The target is a predicted transcriptional regulator from Providencia, possibly a single domain of it. Its site combines helices, strands and loops, with many positively charged side chains among hydrophobic ones.

Target sequence: MKNQMVILRVKDVISRLKIGKSTLYDWLNHKSPRFKGDFPRPVKISETMVGWLEDEINNWLETKKNKRG

The binder, an antibody Fv, starts as: VH: QVQLQQSGPRLVRPSQTLSLTCAISGDSINDDVMLWSWIRQSPSRGLEWLGRTDADDPNMNDYAVSVKSRITVNPDTSRNQFTLQLNSVTPEDTALYYCARDNPPITRLFDSLFDYWGQGTLVTVSS VL: QSALTQPASVSGSPGQSITISCTGTSSDVGDLDDVNWYQQHPDKAPKVLLYEVSKRRSGVSSRFSGSKSGNTASLTISGLQAEDQADYHCSSQLNSGTTVFGGGTKLTVL

Backbone model:
């Protein structure tokens, strides 16, 4: 099976990570004290639509697995 | 085309609750990304953002400090509309009230862009 | 006092260029990379002209341009026309996440 590029929408990301929409927005907002500079940035799909590459979300999660406390 | 249609009373007595409704056509209130705001305008204070709601996540709700103790903004997904309630009004709440679609931080990452506005409702608070 | 300051009024003659400023008055406004500009004709709701300082909304004339320097964002209208007579508002998001507007600028075309 060939790898295919998968785009995750806002609802896909919040469901997969089990976070709230407000938490996701805080992670992306450099003005927020909860900003996560290492969290993947979304790509623009259209004028009104953004999404994330699944591989980038998975890679970010891999960095968190390596940092288990 | 997205249109926002406002309704509600135009005269409210002091100490009562100001209630306005904004009906949405051409878009869904539970759009994946969009938020929904109320803004008012008066000669003395200009444009004032009051608050916003999200159809799905109540933690996205936020309110201006100046009205936070008196305001509620709620979605009504079954009617594709959202409401403003402002309690304990005084004559200083007299203003032209607008609803607006809040094109959210995700599309521009960190900015609220009010890209569609209702027609405006002039509310007078007077005895 | 708003966290964003605009001149109360500006004026110009047809064909001229004018600039409307929007100045952050405290550290609460950050670096102003999110400034939006709205045009409002009498008895009408505001409409978007510019977002993210300099990006034009679809359908907005290239006569409208935006920039920033230091703690001041600017809207420039070139080739001034009678229909440009309106109120102009800037907005930005405070560090707290609250949206604020400038006091508005009335543009008169002479």
């Amino acid at each position: 099976m060939k790898n295919q590029m998968v785009i995750l929408r806002v609802k896909d990301v919040i469901s997969r990570l089990k976070i709230g929409k407000s938490t996701l927005y805080d992670w992306l907002n450099h003005k927020s004290p909860r900003f996560k500079g290492d969290f993947p940035r979304p790509v623009k799909i259209s004028e009104t639509m953004v999404g994330w590459l699944e591989d980038e979300i998975n890679n970010w999660l891999e960095t968190k697995k390596n940092k288990r406390g | 085309q997205v249109q926002l249609q406002q309704s509600g009373p135009r005269l409210v007595r002091p100490s009562q609750t100001l209630s306005l409704t904004c009906a949405i056509s051409g878009d869904s209130i539970n759009d994946d990304v969009m938020l929904w705001s109320w803004i008012r305008q008066s000669p003395s204070r200009g444009l004032e953002w009051l608050g916003r709601t999200d159809a799905d996540d109540p933690n996205m709700n936020d309110y201006a400090v100046s009205v936070k103790s008196r305001i509620t903004v709620n979605p009504d997904t079954s009617r594709n509309q959202f409401t403003l309630q402002l309690n304990s009004v005084t004559p200083e709440d007299t203003a032209l009230y607008y609803c607006a679609r809040d094109n959210p931080p995700i599309t521009r990452l960190f900015d609220s862009l009010f890209d569609y506005w209702g027609q405006g409702t002039l509310v007078t608070v007077s005895s | 006092q708003s966290a964003l300051t605009q001149p109360a009024s500006v004026s110009g003659s047809p064909g001229q260029s004018i600039t409307i400023s929007c100045t952050g008055t405290s550290s609460d406004v950050g670096d102003l990379d999110d400034v939006n500009w709205y045009q409002q004709h009498p008895d009408k709701a505001p409409k978007v002209l510019l977002y993210e300082v300099s990006k034009r909304r679809s359908g907005v004339s290239s006569r409208f341009s935006g920039s920033k320097s230091g703690n001041t964002a600017s809207l420039t209208i070139s080739g001034l026309q009678a229909e440009d007579q309106a109120d102009y508002h800037c907005s930005s998001q405070l560090n707290s996440g609250t949206t604020v507007f400038g006091g508005g600028t009335k543009l008169t075309v002479l």

Every structure and binding outcome here is computed rather than measured. Numbering is sequential along each chain.

The site includes the target's basic Lys11, Lys21 and Lys31, acidic Asp26, and hydrophobic Tyr25, Leu28 and Val50. Each design is compared with its parent, the best design so far, and its replacements carry forward only where stated.

Does changing heavy-chain Asn59 to Asp improve predicted binding?

Result: No, it's roughly neutral. Either side chain at this CDR-H2 position only grazes target Ser22, so the added charge seems to have little to act on.

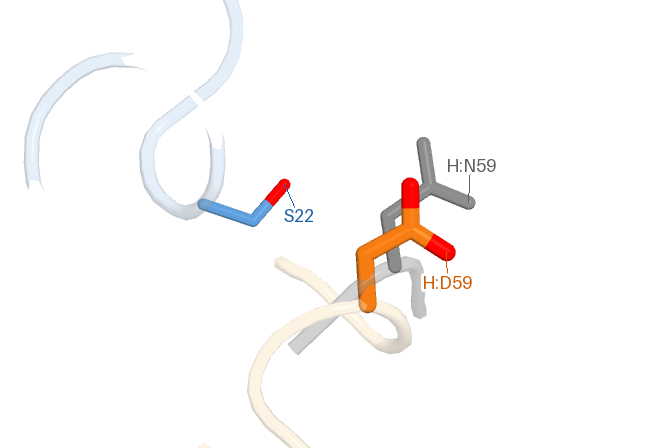
Heavy-chain Asn59 to Asp near target Ser22, with the old side chain gray, the new one orange and the target blue. Each close-up shows one of several predicted models, with close polar atoms joined by dashes; some don't hold up in repeat predictions, and the text doesn't count them.

Is the design with heavy-chain Asp32 to Val and light-chain Asp33 to Gln predicted to be the better binder?

Result: No, predicted worse. In the parent, CDR-H1 Asp32 forms a salt bridge with target Arg9 and lies against Val10 and Lys11, while CDR-L1 Asp33 skims target His30. The new complex cannot be modelled reliably. Removing acids beside a basic surface may be the cost, but neither replacement is isolated.

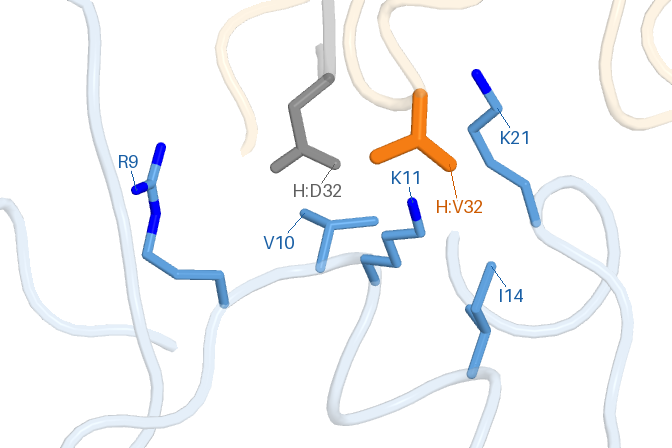
Heavy-chain Asp32 to Val near target Arg9, Val10, Lys11 and Lys21.

Would heavy-chain Val33 to Arg with light-chain Val29 to Tyr make a stronger or a weaker candidate?

Result: Weaker, the prediction suggests. CDR-H1 Val33 has a backbone hydrogen bond to target Tyr25, and CDR-L1 Val29 brushes target Lys31. No dependable binding arrangement emerges for the new design, so crowding or charge repulsion is only a guess.

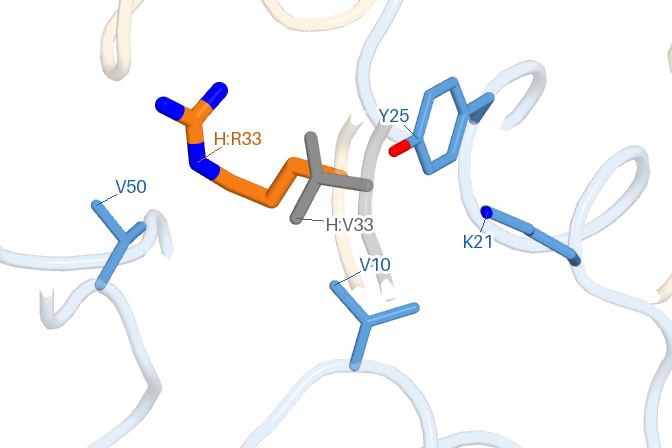
Heavy-chain Val33 to Arg near target Val10, Lys21, Tyr25 and Val50.

Does changing heavy-chain Asp54 to Gly and Asp56 to Gly improve predicted binding?

Result: No, it makes it worse. These CDR-H2 acids form salt bridges with target Lys21 and Lys11, respectively, and without them the binder's placement is uncertain. Glycine removes both charges and may also loosen the loop.

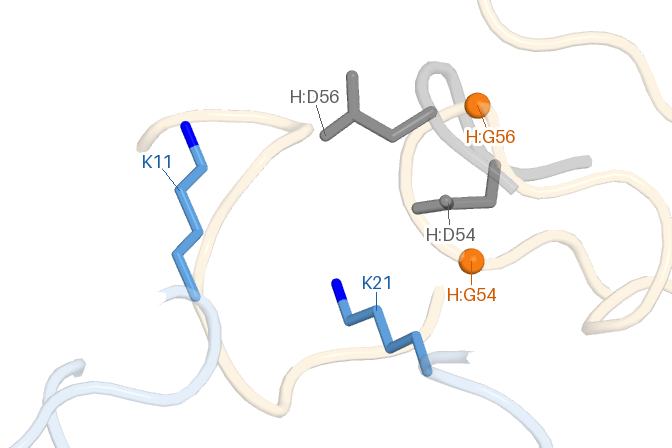
Heavy-chain Asp54 to Gly and Asp56 to Gly near target Lys11 and Lys21.

Is the design with heavy-chain Ile106 to Leu predicted to bind better?

Result: No, predicted comparable. In CDR-H3, isoleucine rests against target Val50, and leucine keeps that contact while adding Pro42. These similar hydrophobic side chains appear interchangeable in this parent.

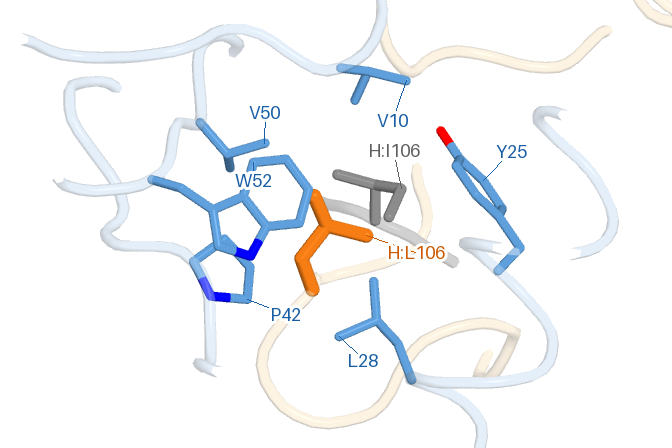
Heavy-chain Ile106 to Leu near target Leu28, Pro42 and Val50.

Would heavy-chain Leu109 to Asn make a stronger or a weaker candidate?

Result: Stronger, by prediction, and it becomes the parent. The CDR-H3 leucine only grazes target Leu28 and Pro42, and asparagine just reaches Arg41. Nearby, however, heavy-chain Ile106 gains packing against target Leu28, and heavy-chain Thr107 against target Val50. The benefit may come from how the loop settles.

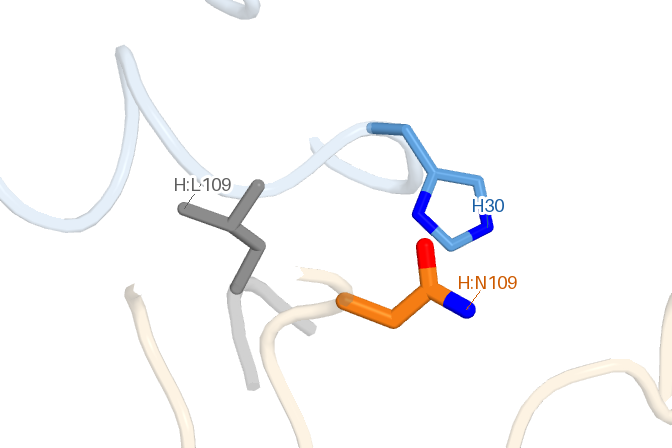
Heavy-chain Leu109 to Asn near target His30, with the old binder overlaid on the new pose.

Does changing light-chain Gly97 to Arg improve predicted binding?

Result: Yes, and it carries forward. Glycine at this CDR-L3 position has no lasting contact, whereas arginine forms a salt bridge with target Asp26. Neighboring light-chain Ser96 also gains contacts with target Asn29, Lys31 and Ser32. A long positive side chain apparently suits even this basic site when it can reach an acid.

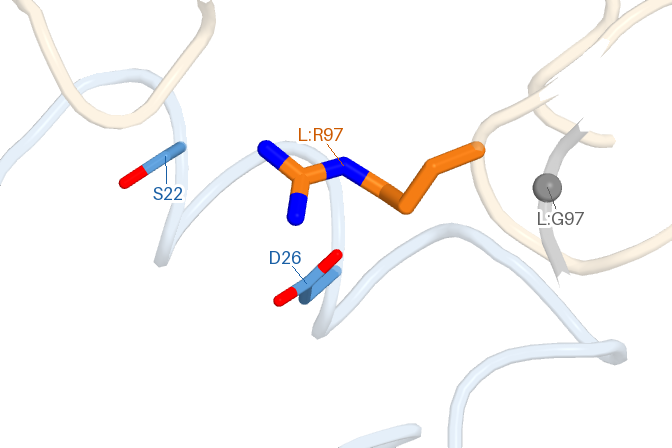
Light-chain Gly97 to Arg near target Ser22 and Asp26.

Is the design with heavy-chain Asp54 to Leu and light-chain Tyr51 to Leu predicted to be the better binder?

Result: No, predicted worse. Heavy-chain position 54 trades its salt bridge with target Lys21 for packing against Ser22, and the light-chain framework position loses a faint contact with target Lys44. Heavy-chain Asp56 picks up target Lys21, but some CDR-H3 packing disappears. Losing Asp54 is a plausible cause, though again it is not changed alone.

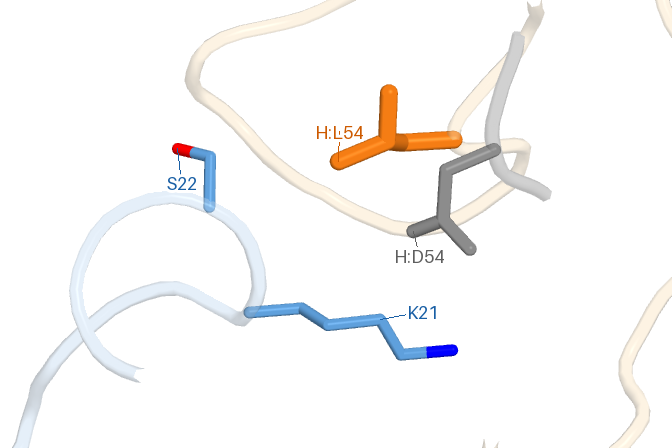
Heavy-chain Asp54 to Leu near target Lys21 and Ser22.

Would light-chain Val29 to Ile make a stronger or a weaker candidate?

Result: Neither; it is predicted to be equivalent. A glancing contact with target Lys31 becomes a backbone hydrogen bond, and light-chain Ser92 also bonds to that lysine. Heavy-chain Thr107 leaves target Val50, perhaps offsetting these gains.

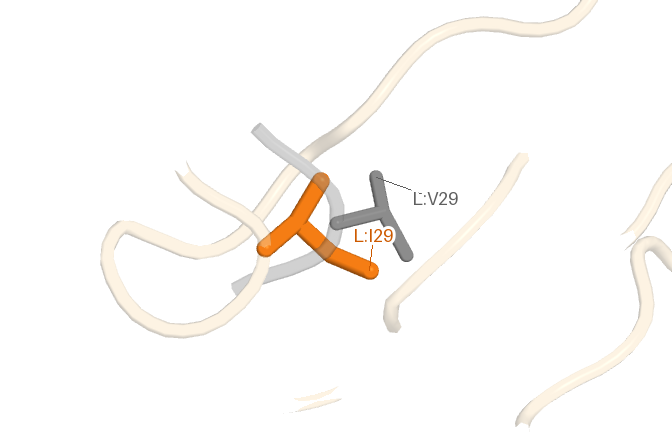
Light-chain Val29 to Ile, with no target residue close enough to draw.

Does changing heavy-chain Arg108 to Ser improve predicted binding?

Result: No, it's roughly neutral. This CDR-H3 arginine only skims target Leu28, His30 and Arg41, and serine makes no persistent contact. The long side chain seems to contribute little.

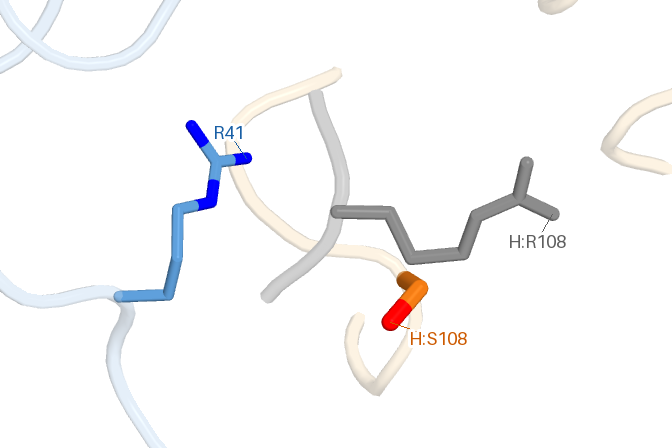
Heavy-chain Arg108 to Ser near target Arg41.

Is the design with heavy-chain Asp57 to Tyr and light-chain Ser96 to Asp predicted to bind better?

Result: No, predicted worse. CDR-H2 Asp57 hydrogen-bonds to the target backbone at Lys21 and Ser22, and to the Ser22 side chain, while tyrosine merely leans on Gly20. Light-chain Asp96 loses serine's contacts with target Asn29, Lys31 and Ser32, and heavy-chain Met60 leaves target Ser22 and Tyr25. Either replacement could be responsible.

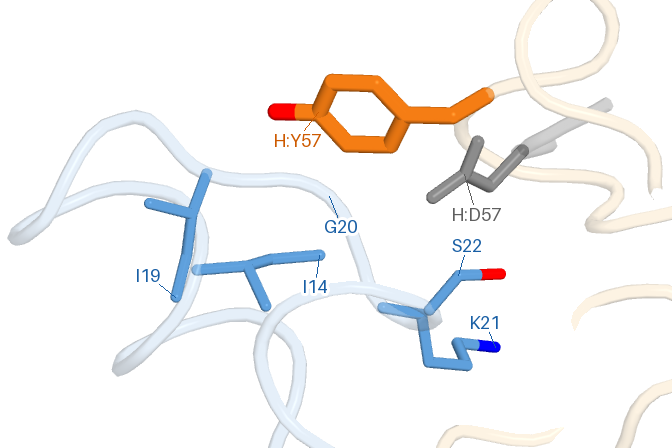
Heavy-chain Asp57 to Tyr near target Gly20, Lys21 and Ser22.

Would heavy-chain Asp32 to Met with Leu35 to Trp make a stronger or a weaker candidate?

Result: Neither; the prediction puts it level with the parent. Methionine gives up the salt bridge with target Arg9 but lies against Lys11. Tryptophan, also in CDR-H1, packs against target Tyr25, whereas leucine only brushes Lys21. The binder shifts, and heavy-chain Asp57 loses its bonds to the target backbone. New packing may balance the lost polar contacts.

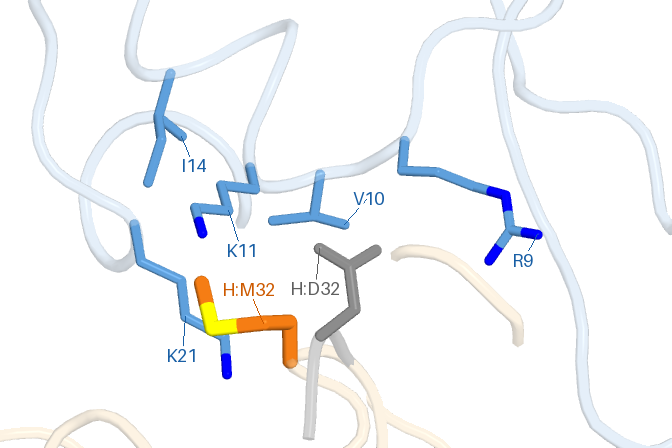
Heavy-chain Asp32 to Met near target Arg9, Val10, Lys11 and Lys21.

Does changing light-chain Ser96 to Trp improve predicted binding?

Result: No, it's roughly neutral. Tryptophan keeps serine's contacts with target Asn29, Lys31 and Ser32 and adds Asp26 and Pro33, while heavy-chain Thr107 leaves target Pro42. Touching more of this target loop brings no evident advantage.

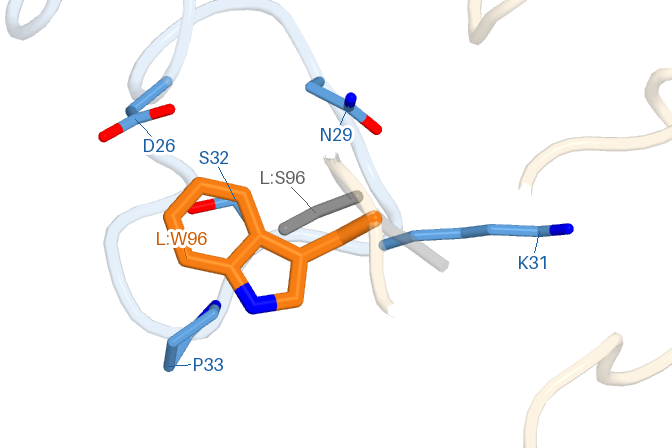
Light-chain Ser96 to Trp near target Asp26, Asn29, Lys31, Ser32 and Pro33.

Is the design with heavy-chain Arg108 to Tyr predicted to be the better binder?

Result: No, predicted comparable. Faint contacts with target Leu28, His30 and Arg41 give way to faint ones with Arg41 and Lys44. As with serine, the position appears tolerant.

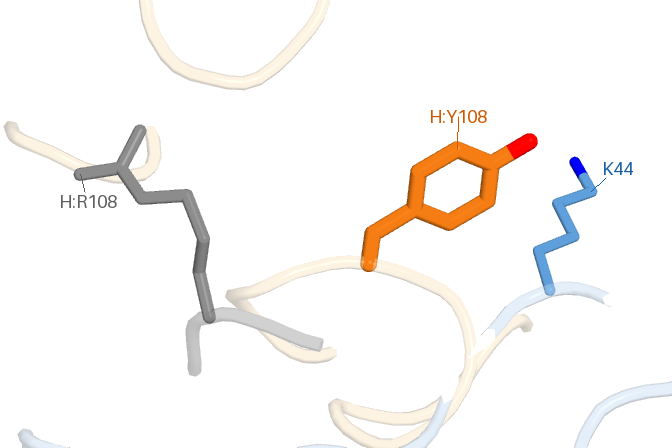
Heavy-chain Arg108 to Tyr near target Lys44, with the old binder overlaid on the new pose.

Would heavy-chain Pro105 to Val with Ile106 to Leu make a stronger or a weaker candidate?

Result: Far stronger, by prediction, and it becomes the parent. Proline has no stable contact, but valine sits against target Thr48 and Val50. Position 106 moves from target Tyr25, Leu28, Pro42 and Val50 to Glu47, and its backbone hydrogen bond switches from target Arg41 to Lys44. CDR-H1 gains packing too. Removing proline's constraint may let CDR-H3 refit along the target's strands. Leu106 alone is neutral in an earlier parent, which points toward position 105, but the pair may act together.

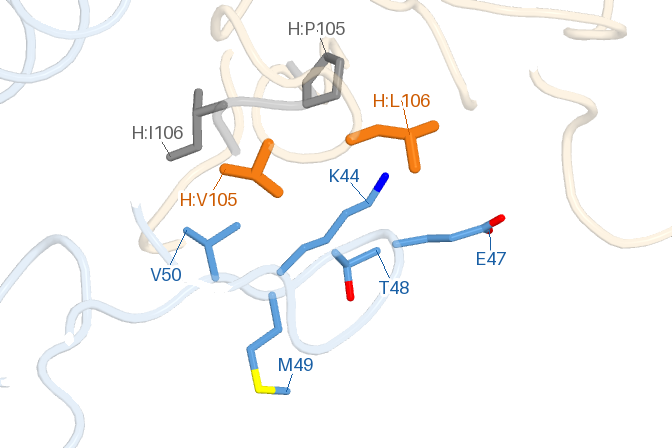
Heavy-chain Pro105 to Val and Ile106 to Leu near target Lys44, Glu47, Thr48 and Val50, with the old binder overlaid on the new pose.

Does changing heavy-chain Asn30 to Gln and light-chain Ser96 to Tyr improve predicted binding?

Result: No, it's roughly neutral. Glutamine in CDR-H1 keeps asparagine's backbone hydrogen bond to target Lys11, and tyrosine exchanges target Asn29 for Pro33. Light-chain Asp33 gains a salt bridge with target Lys31, possibly offset by lost CDR-H1 packing.

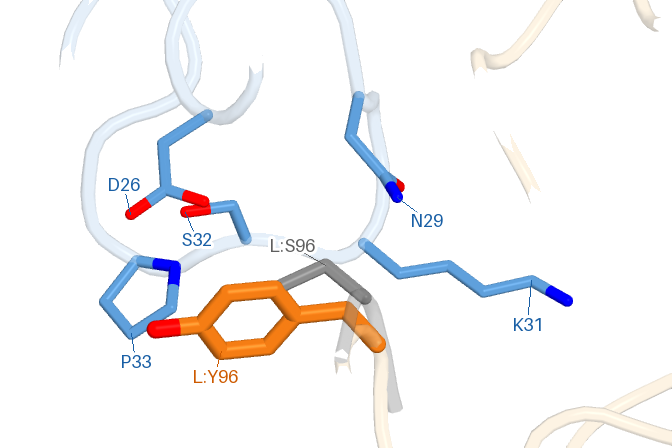
Light-chain Ser96 to Tyr near target Asn29, Lys31, Ser32 and Pro33.

Is the design with heavy-chain Val105 to Ala and light-chain Ser96 to Tyr predicted to bind better?

Result: No, predicted comparable. Alanine keeps target Thr48 but loses Val50, which heavy-chain Phe110 now contacts. Tyrosine again exchanges target Asn29 for Pro33. Valine's extra bulk seems dispensable, consistent with the idea that removing proline matters more.

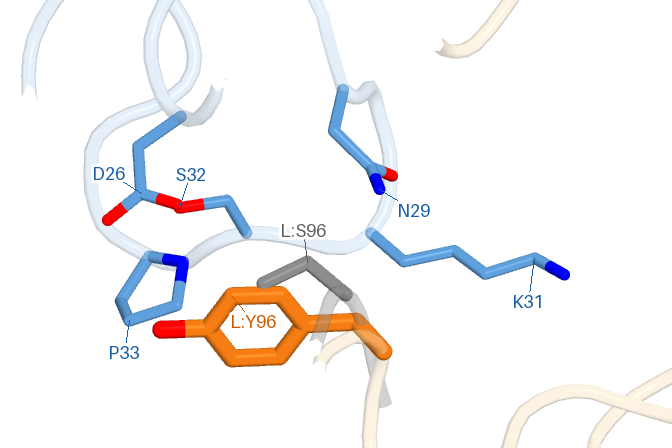
Light-chain Ser96 to Tyr beside target Asp26, Asn29, Lys31, Ser32 and Pro33.

Would heavy-chain Asn59 to Asp make this parent a stronger or a weaker candidate?

Result: Neither; it is predicted to be equivalent. As in the starting design, both side chains scarcely reach target Ser22.

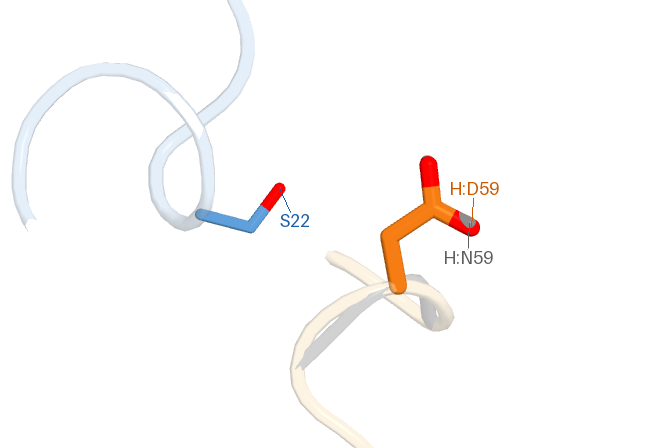
Heavy-chain Asn59 to Asp near target Ser22.

The best design of the series carries heavy-chain Pro105 to Val, Ile106 to Leu and Leu109 to Asn, plus light-chain Gly97 to Arg. It is predicted to bind far better than the start, with a confidently modelled interface.

Its sequence: VH: QVQLQQSGPRLVRPSQTLSLTCAISGDSINDDVMLWSWIRQSPSRGLEWLGRTDADDPNMNDYAVSVKSRITVNPDTSRNQFTLQLNSVTPEDTALYYCARDNPVLTRNFDSLFDYWGQGTLVTVSS VL: QSALTQPASVSGSPGQSITISCTGTSSDVGDLDDVNWYQQHPDKAPKVLLYEVSKRRSGVSSRFSGSKSGNTASLTISGLQAEDQADYHCSSQLNSRTTVFGGGTKLTVL

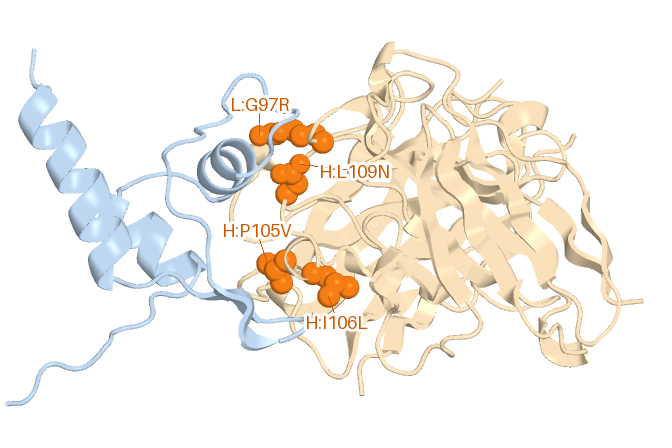
The whole final complex, with the target pale blue, the binder pale orange and side chains that differ from the start as orange spheres.

The predictions favor acids facing the target's lysines: heavy-chain Asp54 and Asp57 around target Lys21 and Ser22, and light-chain Asp34 at target Lys31. They also favor a long positive side chain at light-chain position 97, reaching target Asp26. Hydrophobic heavy-chain Met60 and Phe110 cover target Tyr25, although these two and light-chain Asp34 are never varied.

In heavy-chain CDR-H3, the predictions favor valine or alanine at 105, against target Thr48, together with Leu106. They prefer polar asparagine to leucine at 109, where in the best design it hydrogen-bonds to target Asn29 and His30. Heavy-chain positions 59 and 108 tolerate the replacements tried, and aromatics at light-chain position 96 add no predicted benefit.

What to avoid is less certain, because every design predicted worse has paired replacements. The likely liabilities are removing the CDR-H2 acids, putting valine at heavy-chain position 32 or aspartate at light-chain position 96, and combining bulky side chains at heavy-chain position 33 and light-chain position 29.